Binder variants against a Neisseria phage associated protein

A tryptophan on a β-strand marks this site on the phage associated protein from Neisseria. Around it lie a loop rich in proline and glycine, a few aliphatic side chains and several acidic ones. The binder is a helical miniprotein of 85 residues. All structures and effects on binding described here are computed by a predictive model, not measured.

Target sequence: METEYVYHDAVLLKAALAGRVFSLNVWLYPVYYPGGKEVRFEFEGCTDVSVFEHWLRQYAAVCVEDGDDECGLRVEGLAITGREGGLFTARFACDYLPVLRFNFSVLRETV

Starting binder: MSPFEEFVEFIKQQKNLSEADKQLLIKYILWLIGNAAPDPELKKYKEIYAPSEEELRRVDEAMDAVEDPKELRKLMLKIWRAAKQ

Backbone model:
């Protein structure tokens, strides 16, 4: 399971939960990625989707969702650590939002 | 109004930024255009407007000092996407 980007000062564009798939769209910080890079992450097989409820409520309150698909909050970090049993733990930290921690089985990345 | 003109107007309206910091953010966005654009004439901006390490630190501080930092970041993204075309 690999995503080896520098996430410091990236921009959170969108977050969503659909079933057991949590998705993040980010624009990586241009200082580290000249020419720019947008990345979409899909964390599949989330084992306890209730952990997203408070976070998504805060996300909706801070970001404009009606007629505007994109947020603009500064990402502080995204860290992924492996676990036994084919699971991983993600920790996502973003300004104005609580720290989000969740378990998942597969990470997909689209550029 | 173009995304660049919209950004410049947004910056001009910022009461929490010095004129030097406003000029620095405009320099920064021109550098970003130079990095993103396929047009050879615009690619020259990459060298012309390249920030120093000190200037990059001040860009970070200036971006956090605007009244609506998330709106600033959305405008920068809009410019970046337009430049890539």
């Amino acid at each position: 399971m690999e995503t080896e980007y520098v996430y410091h000062d990236a921009v959170l564009l969108k977050a969503a939960l659909a079933g057991r798939v949590f998705s993040l769209n980010v624009w990586l910080y241009p200082v580290y990625y000249p020419g720019g890079k947008e990345v979409r992450f899909e964390f599949e097989g989330c084992t306890d989707v209730s952990v997203f409820e408070h976070w998504l409520r805060q996300y909706a309150a801070v970001c404009v969702e009606d007629g505007d698909d994109e947020c603009g909050l500064r990402v502080e970090g995204l860290a992924i650590t492996g676990r036994e049993g084919g699971l991983f733990t993600a920790r996502f930290a973003c300004d104005y939002l609580p720290v989000l921690r969740f378990n998942f089985s597969v990470l997909r990345e689209t550029v | 109004m173009s995304p660049f003109e919209e950004f410049v107007e947004f910056i001009k309206q910022q009461k929490n930024l010095s004129e030097a910091d406003k000029q620095l953010l405009i320099k920064y966005i021109l550098w970003l255009i130079g990095n993103a654009a396929p047009d050879p004439e615009l690619k020259k901006y990459k060298e012309i407007y390249a920030p120093s390490e000190e200037e990059l630190r001040r860009v970070d501080e200036a971006m956090d000092a605007v009244e609506d930092p998330k709106e600033l970041r959305k405008l920068m993204l809009k410019i970046w996407r337009a430049a890539k075309q």

The binder's helix 2 lies along the target loop running from Y29 to G36, helix 4 reaches the target's D9, Y29, V31 and R74, and helix 5 crosses the tryptophan, W27, and meets the target's acidic E38, D68 and E70. Each variant is made from and compared with the working design, the best so far, which at first is the starting binder.

The first variant is N35H/K70N. In helix 2, N35 rests against target P34, and in helix 5, K70 lies on target G72 and L73. Predicted binding is about the same, so neither mutation is kept. H35 extends to target G35 and N70 hydrogen-bonds to the backbone of target R74, but the binder's D64 loses its salt bridge to that arginine. Gains and losses may cancel.

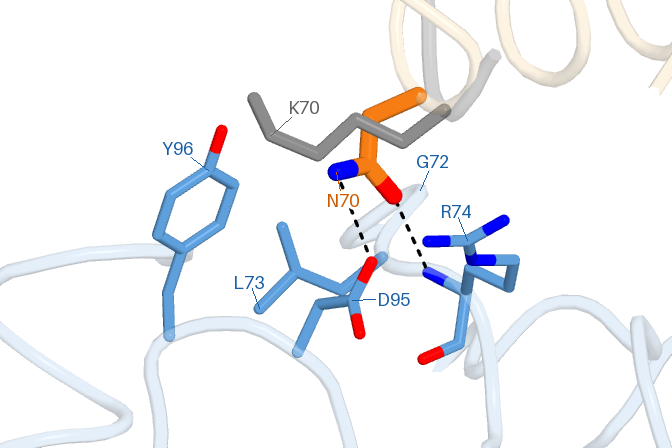
K70N with target G72, L73, R74, D95 and Y96, the old binder overlaid on the new pose; in close-ups the old side chain is gray, the new one orange and target residues blue. The close-ups each come from a single predicted structure, whose polar contacts are dashed; the discussion ignores those that don't recur across predictions.

D64E/R81E lengthens the helix 4 acid that pairs with target R74 and reverses the charge of the helix 5 arginine that bridges target E38 and E70. The pair is predicted to weaken binding, and the binder can no longer be placed with confidence. Repulsion between E81 and the two target glutamates is a likely cause, though neither mutation is tested alone.

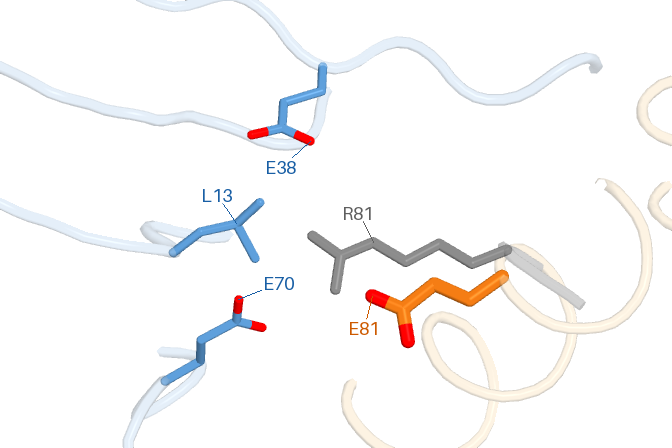
R81E with target L13, E38 and E70.

In K70Y/W80Q, K70 gives up its place on target G72 and L73, and glutamine replaces a helix 5 tryptophan that covers target W27, G35, G36 and E38. The modelled interaction hardly changes. Y70 keeps the lysine's contacts and adds target Y96, while Q80 touches only target W27, to which it hydrogen-bonds. The tyrosine may make up for surface lost with the tryptophan.

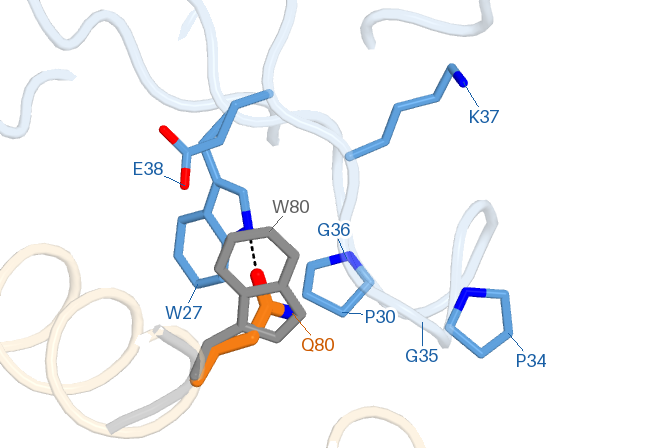
W80Q with target W27, P30 and P34 through E38.

A36T enlarges a helix 2 alanine that only grazes target G35. It is computed to be neutral and is set aside. The threonine hydrogen-bonds to that glycine's backbone, a gain perhaps offset by the cost of taking its hydroxyl out of water.

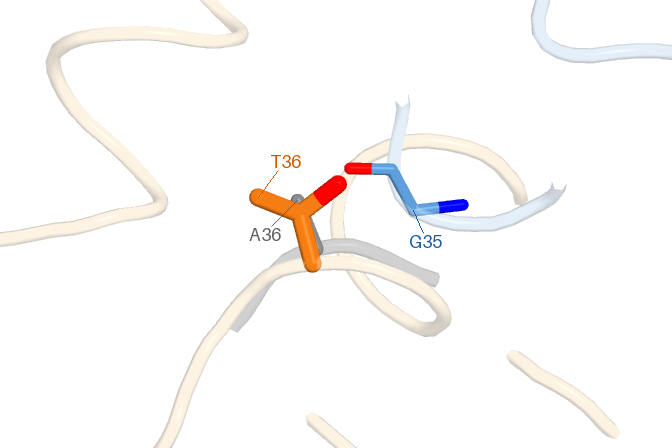
A36T beside target G35.

K70Y/R81Y puts tyrosines in place of the lysine on target G72 and L73 and the arginine between target E38 and E70. The modelled interaction gets weaker, with no reliable bound arrangement. Since K70Y also appears in a neutral variant, suspicion falls on the loss of the arginine's salt bridges, although this is an inference.

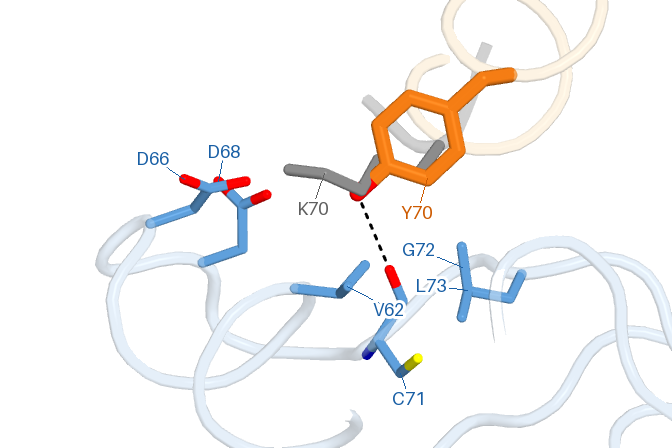
K70Y with target V62, D66, D68, C71, G72 and L73.

W80Y changes the ring that spans target W27, G35, G36 and E38 and hydrogen-bonds to the G35 backbone. Predicted binding holds level, and the tryptophan stays. Tyrosine covers the same residues and bonds to the backbones of both glycines, which suggests that either aromatic hydrogen-bond donor suits this spot.

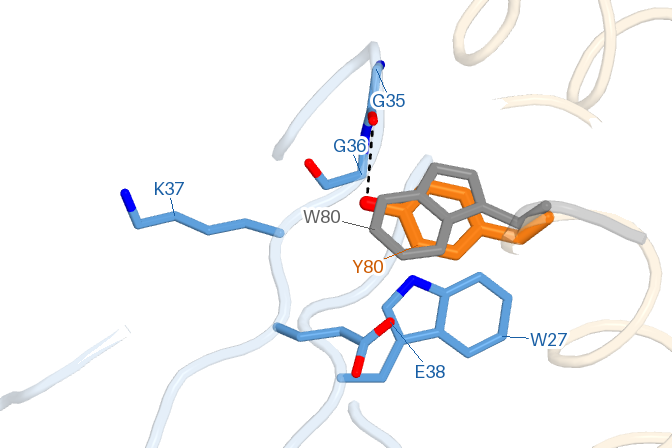
W80Y with target W27 and G35 through E38.

Near the end of helix 5, K84Q removes a charge from a residue that just brushes target G35. No real change in binding is predicted. The glutamine makes no lasting contact, so this position probably lies outside the useful interface.

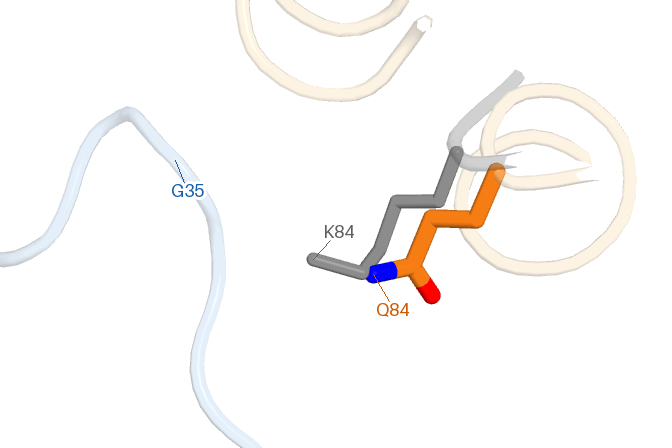
K84Q near target G35.

K74W replaces a helix 5 lysine that pairs with target D68 and leans on C71. The computed result is again neutral. W74 settles against target E70, and the binder's Y28 and W31 gain contacts with the proline-rich loop, while its L56 and L77 lose touch with target V31 and L13, respectively. Contact seems to be redistributed with no net benefit.

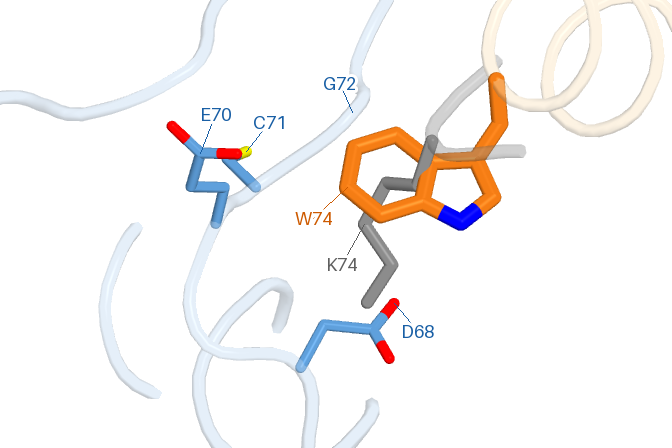
K74W with target D68, E70, C71 and G72.

L32M puts a more flexible side chain where a helix 2 leucine meets target W27 and P30. The modelled interaction is neither stronger nor weaker, leaving the starting binder as the working design. Methionine touches the same two residues, as befits a conservative exchange. Elsewhere, binder Y28 engages the target loop and binder D64 loses its salt bridge.

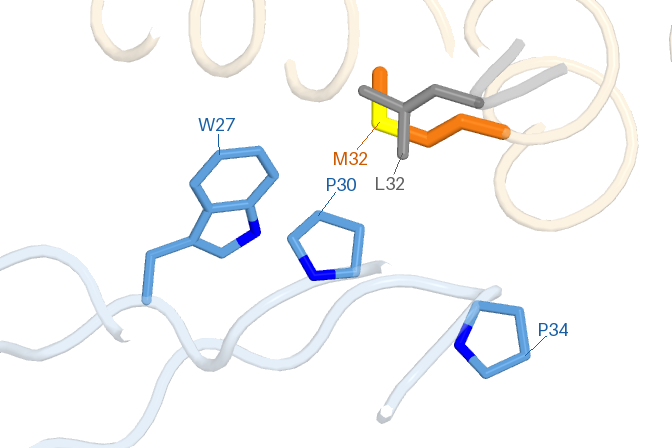
L32M with target W27, P30 and P34.

L77R introduces a charge in the middle of helix 5, where leucine sits against target L13 and W27. This is computed to be unfavorable, and no dependable complex emerges. The likely reason is that a long, charged side chain is costly to bury on a hydrophobic patch, even with acidic residues nearby.

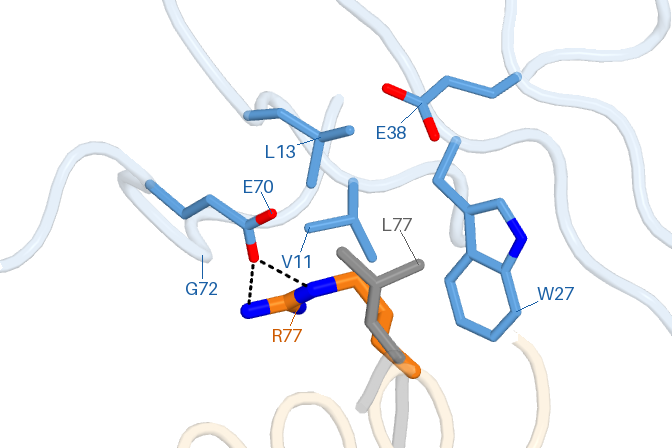
L77R with target V11, L13, W27, E38, E70 and G72.

Y28F removes the hydroxyl from a helix 2 tyrosine in only glancing contact with target Y29, P30 and V31. It is predicted to strengthen binding greatly, and this variant becomes the working design. F28 packs against target P30 and V31, binder W31 and L32 reach target P34, and binder D60 presses on target Y29. The binder's L56 contact and D64 salt bridge lapse, but its R73 no longer has the like charge of target R74 close by. Without a hydroxyl that needs water or a partner, the ring can probably sit more snugly on the nonpolar part of the loop.

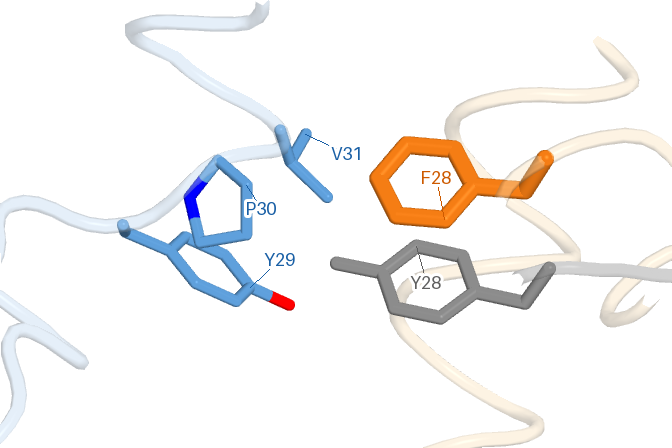
Y28F with target Y29, P30 and V31.

F28K/M63R places positive charges at that phenylalanine on target P30 and V31 and at a helix 4 methionine lying against target Y29. The modelled interaction gets far weaker, and both mutations are dropped. Each new side chain hydrogen-bonds to target Y29, and R63 forms a salt bridge with target D9 but also approaches the positive R74. The polar contacts apparently cannot repay the lost hydrophobic packing, though the share of each mutation is unknown.

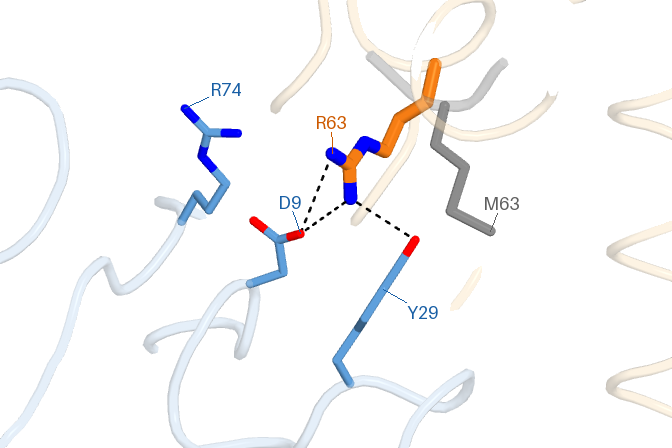
M63R with target D9, Y29 and R74.

L32M/A36S alters two helix 2 residues: the leucine now touching target W27, P30 and P34, and the alanine at the edge of target G35. The combination is computed to be favorable and is carried forward. S36 hydrogen-bonds to the backbones of target P34 and G35, M32 keeps W27 and P30 but releases P34, and binder M76 gains contact with target P30. A small hydroxyl may fit this turn better than branched threonine does. However, L32M was neutral only in the earlier Y28 background, so serine cannot be given sole credit.

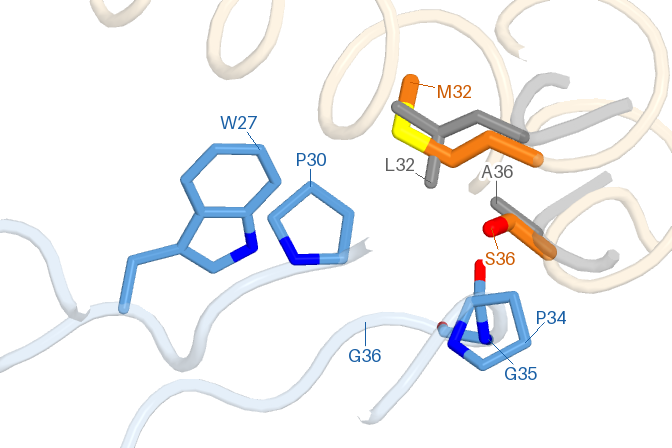
L32M and A36S with target W27, P30, P34, G35 and G36.

N35I/R81Y exchanges the asparagine on target P34 and the arginine paired with target E38 and E70. It is predicted to weaken binding and is not kept. I35 touches target P34 and G35, while Y81 offers a hydrogen bond to E38 in place of the salt bridges. Binder M32 also slips off target P30, and S36 loses its bond to target P34. Lost charge pairing would fit the other R81 variants, but the disturbance in helix 2 may contribute.

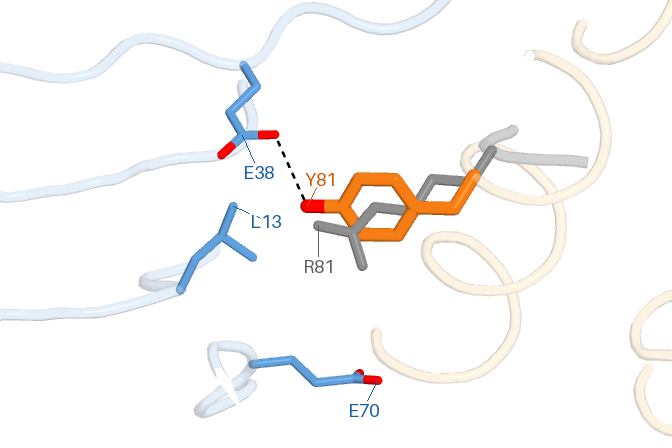
R81Y with target L13, E38 and E70.

D64H replaces the helix 4 aspartate, which has no stable target partner in the working design. The modelled interaction gets stronger, and the mutation is retained. H64 hydrogen-bonds to target D9. Because binder D60 already sits near that acid, trading another negative charge for a hydrogen-bond donor plausibly eases repulsion as well.

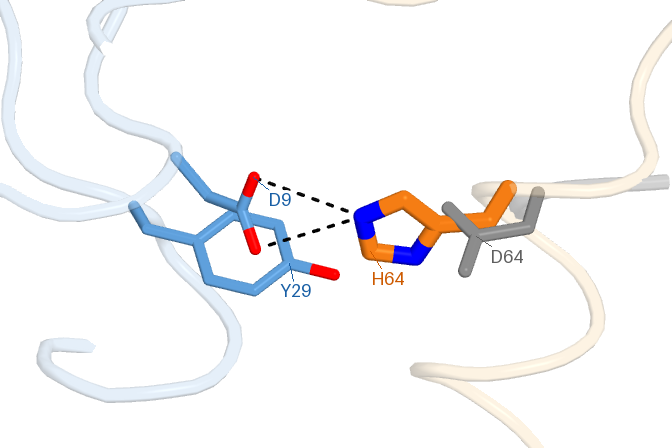
D64H with target D9 and Y29.

L56M changes a helix 4 leucine that is by now back against target V31. Predicted binding is essentially unchanged, so leucine stays. Methionine meets the same valine and seems to offer nothing extra.

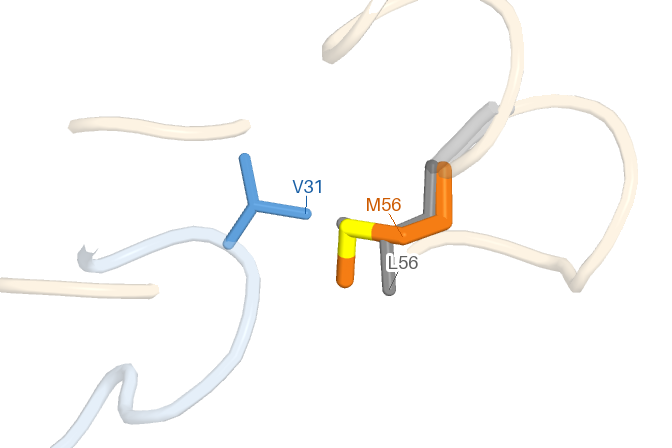
L56M beside target V31.

The best design overall carries Y28F/L32M/A36S/D64H. It is predicted to bind far more strongly than the starting binder, and its interface is modelled with confidence.

Final binder: MSPFEEFVEFIKQQKNLSEADKQLLIKFILWMIGNSAPDPELKKYKEIYAPSEEELRRVDEAMHAVEDPKELRKLMLKIWRAAKQ

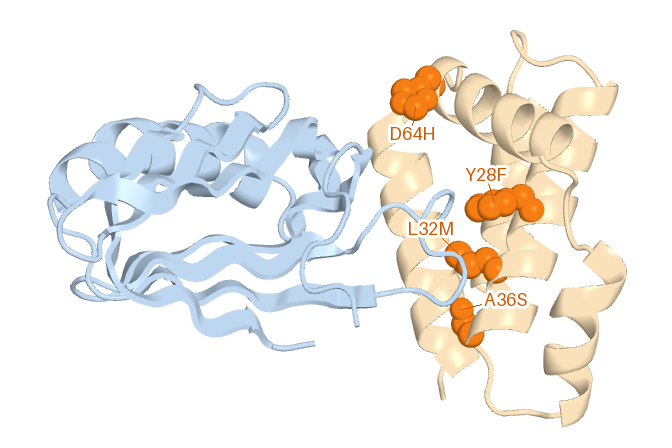
The final complex, with the target pale blue, the binder pale orange and side chains that differ from the start as orange spheres.

The predictions favor a binder that covers the target's W27 and proline-rich loop with nonpolar side chains. The clearest preference is for phenylalanine over tyrosine at binder position 28, against target P30 and V31. The binder's M32, M76, L77 and W80 surround target W27, with leucine tolerated at 32 and tyrosine at 80. Around this core, the favored polar groups are a serine at 36 facing the loop backbone (tested only alongside M32), a histidine at 64 facing target D9, and an arginine at 81 between target E38 and E70. Binder positions 56, 70, 74 and 84 appear more forgiving. The predictions argue against a positive charge at 77, against positive charges at 28 and 63 together, and against replacing R81, although that last evidence comes entirely from paired mutations. Added hydrogen bonds alone often bring no predicted gain, and they appear to be a poor trade for packing on the loop.